The surface this binder covers is mostly one helical stretch near the C-terminus of a heavy metal transporter from Bacteroidota, possibly just one domain of that protein. It offers a strip of leucine, alanine, valine and tyrosine side chains, with polar and charged residues alongside.

The target sequence: MKTNIIVENLKCNGCANTIRKDVGHLPGVEAVEVNVNSGCVTITHSHEAVALAVRAKLMHLGYPEVDSVHGVSKLALNARSYVSCAVGKMS

The starting binder, a 68-residue miniprotein: DPDPGLSLSERADILMELFYETVERIMEMKGISRKEAMKQVQIMFINTLGKQAEFREALKEMLRRVNQ

Every structure and outcome here comes from a prediction model, and no binding was measured. Each round mutates the running best, initially the starting design, and is compared with it. Mutations always refer to the binder.

Round 1 combines I14Y and L18E in the first helix, and is predicted to be harmful. Originally I14 rests against target L75 and A76, and L18 against target A79, R80 and V83. The variant cannot be placed reliably, so its contacts are unknown. A charge on this greasy strip could be costly, as could a bulky ring, and the pair is dropped.

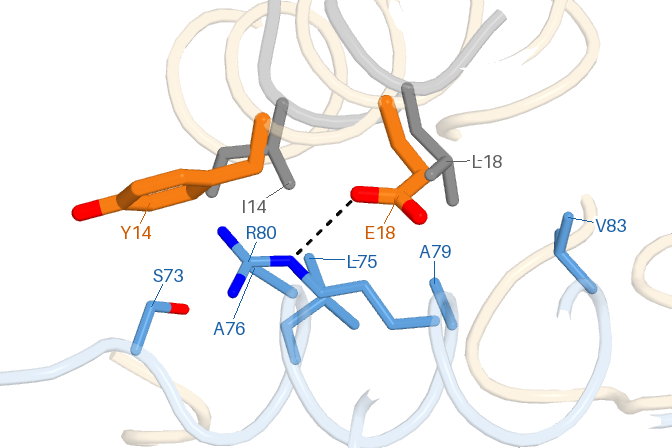
I14Y and L18E near target L75, A76, A79, R80 and V83, with old side chains gray, new ones orange and target residues blue. Dashes in these pictures mark polar contacts in a single prediction; some don't hold up in repeat predictions, and the text doesn't count them.

Round 2 tries L49I and Q52Y, which come out harmless in the calculation. In the second helix, residue 49 shifts from target A79 and Y82 to V83. In the following loop, tyrosine keeps the glutamine's contact with target Y82 but loses its hydrogen bond. Both remain on the hydrophobic strip, and with no gain, neither is kept.

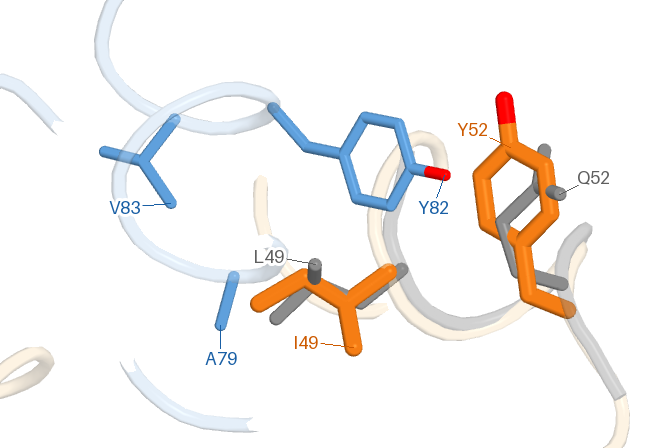
L49I and Q52Y with target A79, Y82 and V83.

Round 3, E21Q with E54Y, is neither favored nor disfavored by the calculation. E21, in the first helix, hydrogen-bonds to target H60 and forms a salt bridge with target R80, whereas neutral glutamine only grazes H60. In the third helix, Y54 settles against target L75, which the glutamate hardly reached. Either the polar links matter little or the new packing offsets their loss. The running best stands.

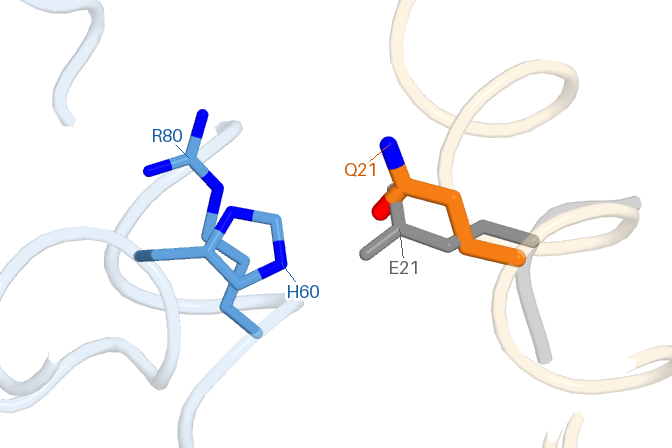
E21Q with target H60 and R80.

Round 4 brings D3S and K30I, and the predicted effect is neutral. In the N-terminal loop, D3 lies against target S73 and K74 and hydrogen-bonds to the backbone of K74 and L75. Serine merely brushes L75. Residue 30, in the first helix, skims target M90 before and after, while binder M44 loses touch with M90. These peripheral contacts look dispensable here, but the pair is not adopted.

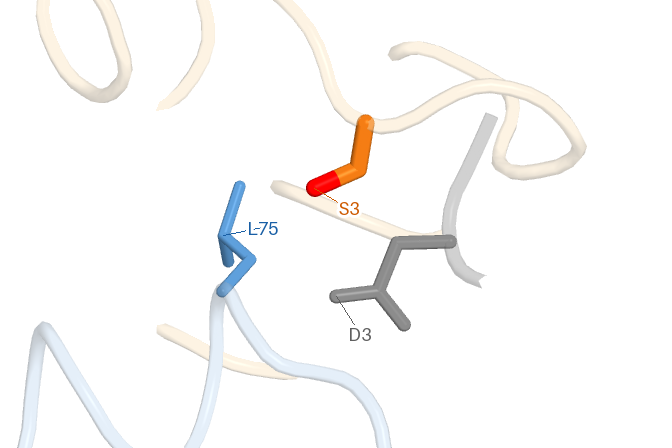
D3S beside target L75, with the old binder superimposed on the new pose.

Round 5 pairs R11H with M44K and is expected to give a much weaker binder. R11, in the first helix, leans on target L75, and M44, in the second, covers target A86, V87 and M90. No dependable pose emerges for the variant. Putting lysine's charge on that nonpolar patch is a plausible cause, although histidine also lacks arginine's reach. Both are discarded.

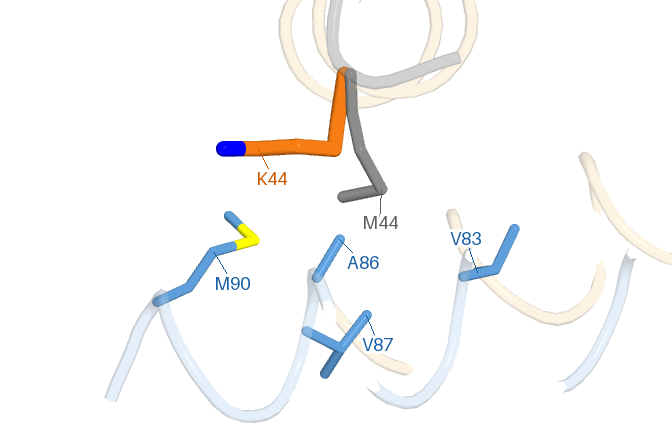
M44K with target V83, A86, V87 and M90.

In round 6, L6E and R11K are predicted to be harmless. Loop residue 6 goes from a glancing contact with target S73 to a hydrogen bond, while binder D3 stops resting against that serine. K11 still lies along target L75, suggesting that lysine's long aliphatic stem can stand in for arginine's. The running best is unchanged.

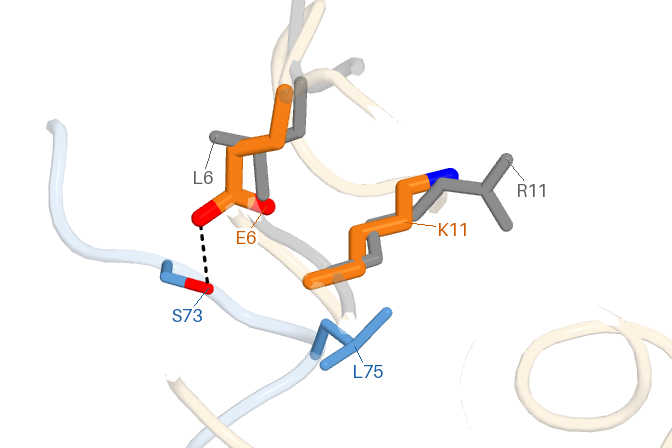
R11K and L6E with target S73 and L75.

Round 7 introduces D1S and L49M, which the calculation favors. The N-terminal residue has no lasting target contact in either form, and M49 touches target A79 and Y82 just as leucine did. Around them, binder T48 now meets Y82 and E54 hydrogen-bonds to target N78. Meanwhile binder D3 no longer rests against target K74, nor M44 against V87 and M90. Flexible methionine may let the helices settle differently around Y82, though its effect is not isolated. Both mutations enter the running best.

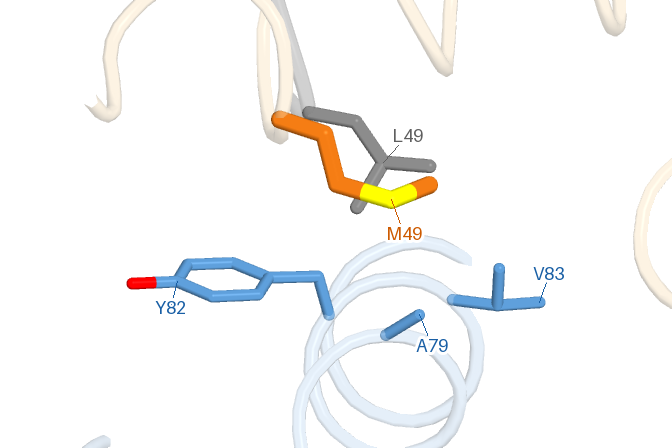
L49M with target A79, Y82 and V83.

Round 8, S9D plus D13E, makes no appreciable difference to the prediction. Neither of these first-helix positions engages the target steadily, before or after, which may be why the acidic replacements are tolerated. They are not carried forward.

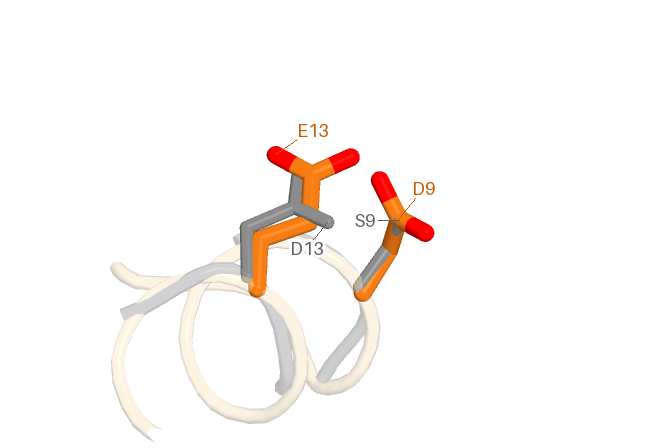
S9D and D13E, with no target residue near enough to draw.

Round 9 tests M38R and A53P, a pair that is harmless according to the model. These positions, in the second and third helices, stay off the interface, though binder M44 picks up target V83. Proline often disrupts helices, but residue 53 sits at the start of one, where it is more easily accommodated. The running best stays.

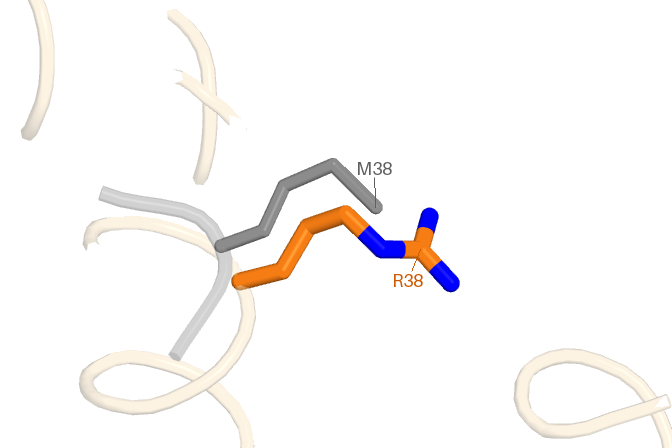
M38R, with no target residue within drawing range.

With R25K and M44L in round 10, predicted binding is about the same. In the first helix, lysine preserves arginine's salt bridge to target D22 but gives up the contact with target V87. L44 sits against target A86 as methionine did, and binder D3 regains its packing with target K74. Conserving the charge at one site and the hydrophobicity at the other seems sufficient. Neither mutation is retained.

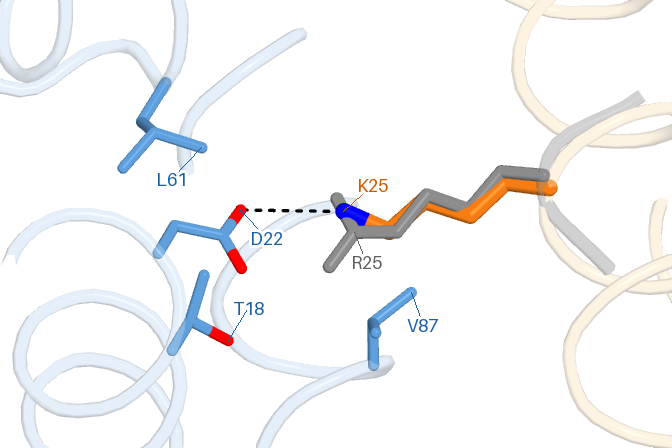
R25K with target T18, D22, L61 and V87.

Round 11 makes L18F and Q52M, and the calculation disfavors the result. F18 reaches the same target residues as leucine (A79, R80 and V83), and M52 stays against target Y82. However, binder T22 loses target V83 and M49 loses Y82, even as D3 gains target K74 and M44 gains V83. The larger ring may be propping the helices off the strip, but Q52M could also contribute. The pair is set aside.

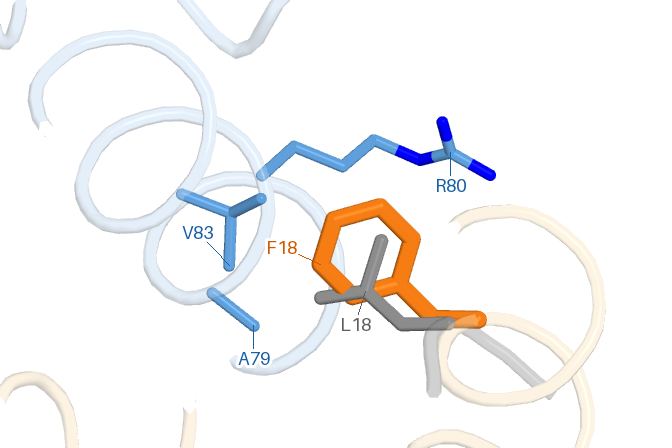
L18F with target A79, R80 and V83.

Round 12 swaps in D3N and L18I, with a neutral predicted outcome. Asparagine keeps the aspartate's hydrogen bond to target S73 and makes one to the K74 backbone. I18 holds on to target R80 and trades A79 and V83 for A76, while binder M44 reaches target V83 and E54 reaches L75. An aliphatic residue of leucine's size appears to fit at 18. Nothing is carried forward.

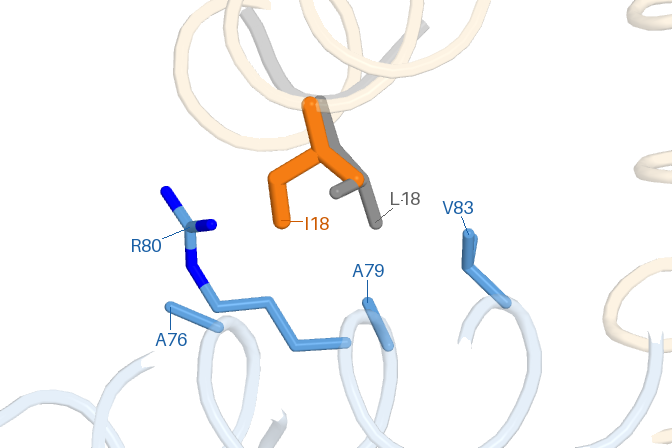
L18I with target A76, A79, R80 and V83.

Round 13 applies D3A and M44P, and is predicted to be very harmful. D3 had been hydrogen-bonding to target S73 and M44 touching target A86, but the variant has no trustworthy placement. Alanine's side chain cannot hydrogen-bond, yet serine shed most of D3's contacts in round 4 without apparent cost. The likelier culprit is therefore proline, which would interrupt backbone hydrogen bonding within the second helix. Both are dropped.

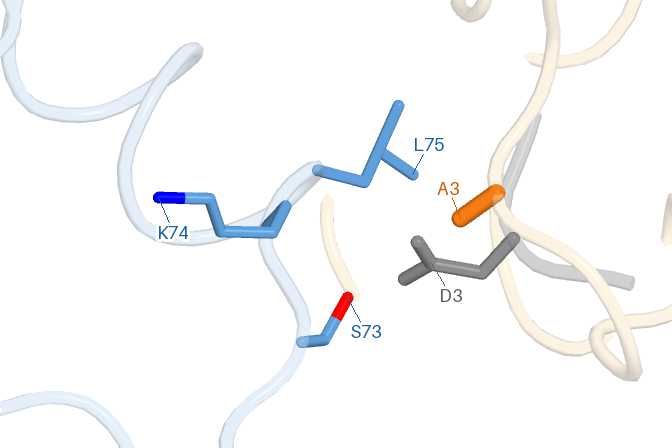
D3A near target S73, K74 and L75, with the variant superimposed on the earlier design's pose.

For round 14, I26Y and T48V, the calculation shows no real preference. Y26, in the first helix, meets target M90 as isoleucine did. In the second helix, valine only grazes target Y82 and A86, where threonine sat against Y82. Binder K30 gains target M90 and M44 gains V83. The M90 end seems to have room for a ring without rewarding it, and the running best remains.

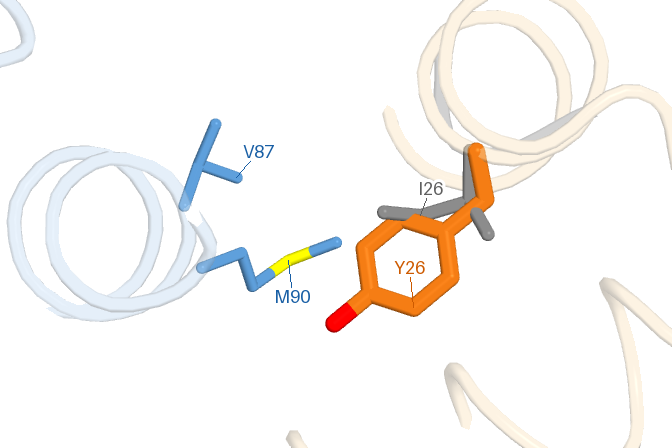
I26Y with target V87 and M90.

Round 15 combines L6M and F55Y, which are predicted to be helpful. Loop residue 6 still only brushes target S73. In the third helix, Y55 keeps phenylalanine's packing with target L75, A79 and Y82, loses N78, and adds hydrogen bonds to the backbone of L75 and A79. Binder M44 gains target V83, while E54 loses its bond to N78. A hydroxyl anchoring an already well-seated ring is the likeliest explanation, though L6M cannot be excluded. This variant becomes the running best.

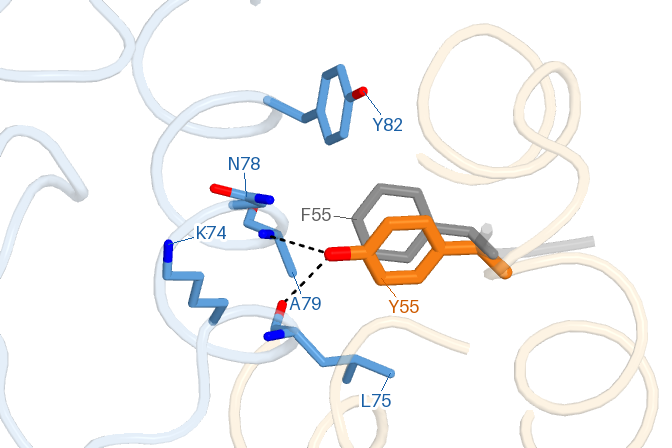
F55Y with target K74, L75, N78, A79 and Y82.

Round 16 puts S9D and M38R together, and the variant is expected to be a weaker binder. Neither position makes steady target contact in either form, yet binder D3 loses its hydrogen bonds to target S73 and the backbone of K74 and L75. Each mutation appeared in a harmless pair on the previous running best, and the contacts do not explain why this combination disturbs the loop. It is not kept.

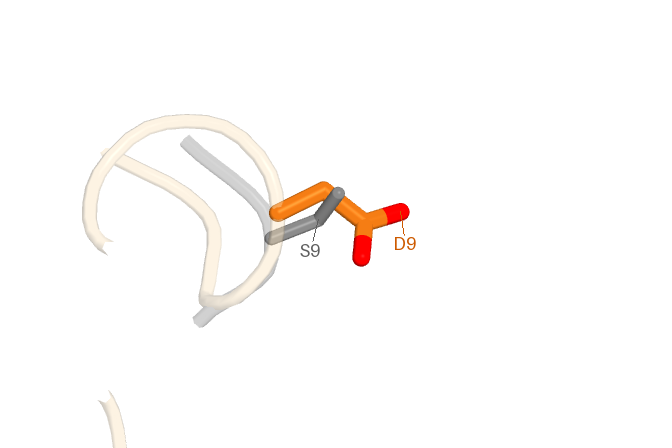
S9D, with no target residue close enough to show.

The overall best is the round 15 design, carrying D1S, L6M, L49M and F55Y. It has a confidently modelled interface and is predicted to be a much stronger binder than the start.

Its sequence: SPDPGMSLSERADILMELFYETVERIMEMKGISRKEAMKQVQIMFINTMGKQAEYREALKEMLRRVNQ

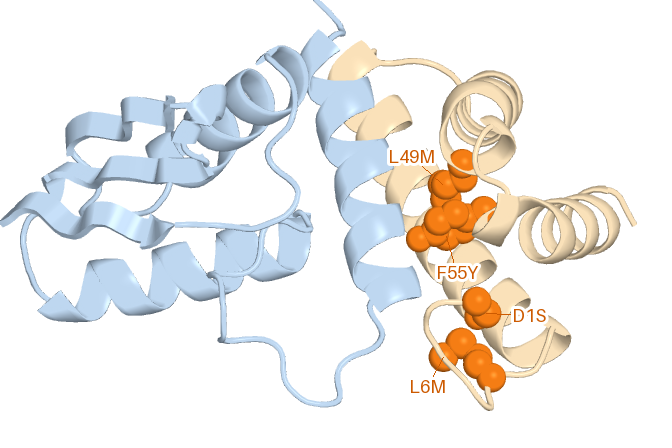
The final complex, with the target pale blue, the binder pale orange and side chains that differ from the start as orange spheres.

For this target, the predictions favor hydrophobic coverage of the strip from L75 to V87, supplied by binder positions 14, 18, 44, 45, 49 and 55. They point to leucine or isoleucine at 18, methionine or leucine at 44, methionine at 49, and tyrosine at 55, where it can both pack and bond to the target's backbone. Around that core, arginine or lysine suits 11 against target L75 and 25 opposite target D22. Binder position 3 accepts small polar residues, and 26 accepts an aliphatic or aromatic one.

Because the mutations came in pairs, the warnings are inferences. The calculations argue against charge at 18 or 44, aromatic bulk at 14 or 18, and proline within the second helix. They also advise rechecking combinations of surface mutations, even when each has looked harmless before.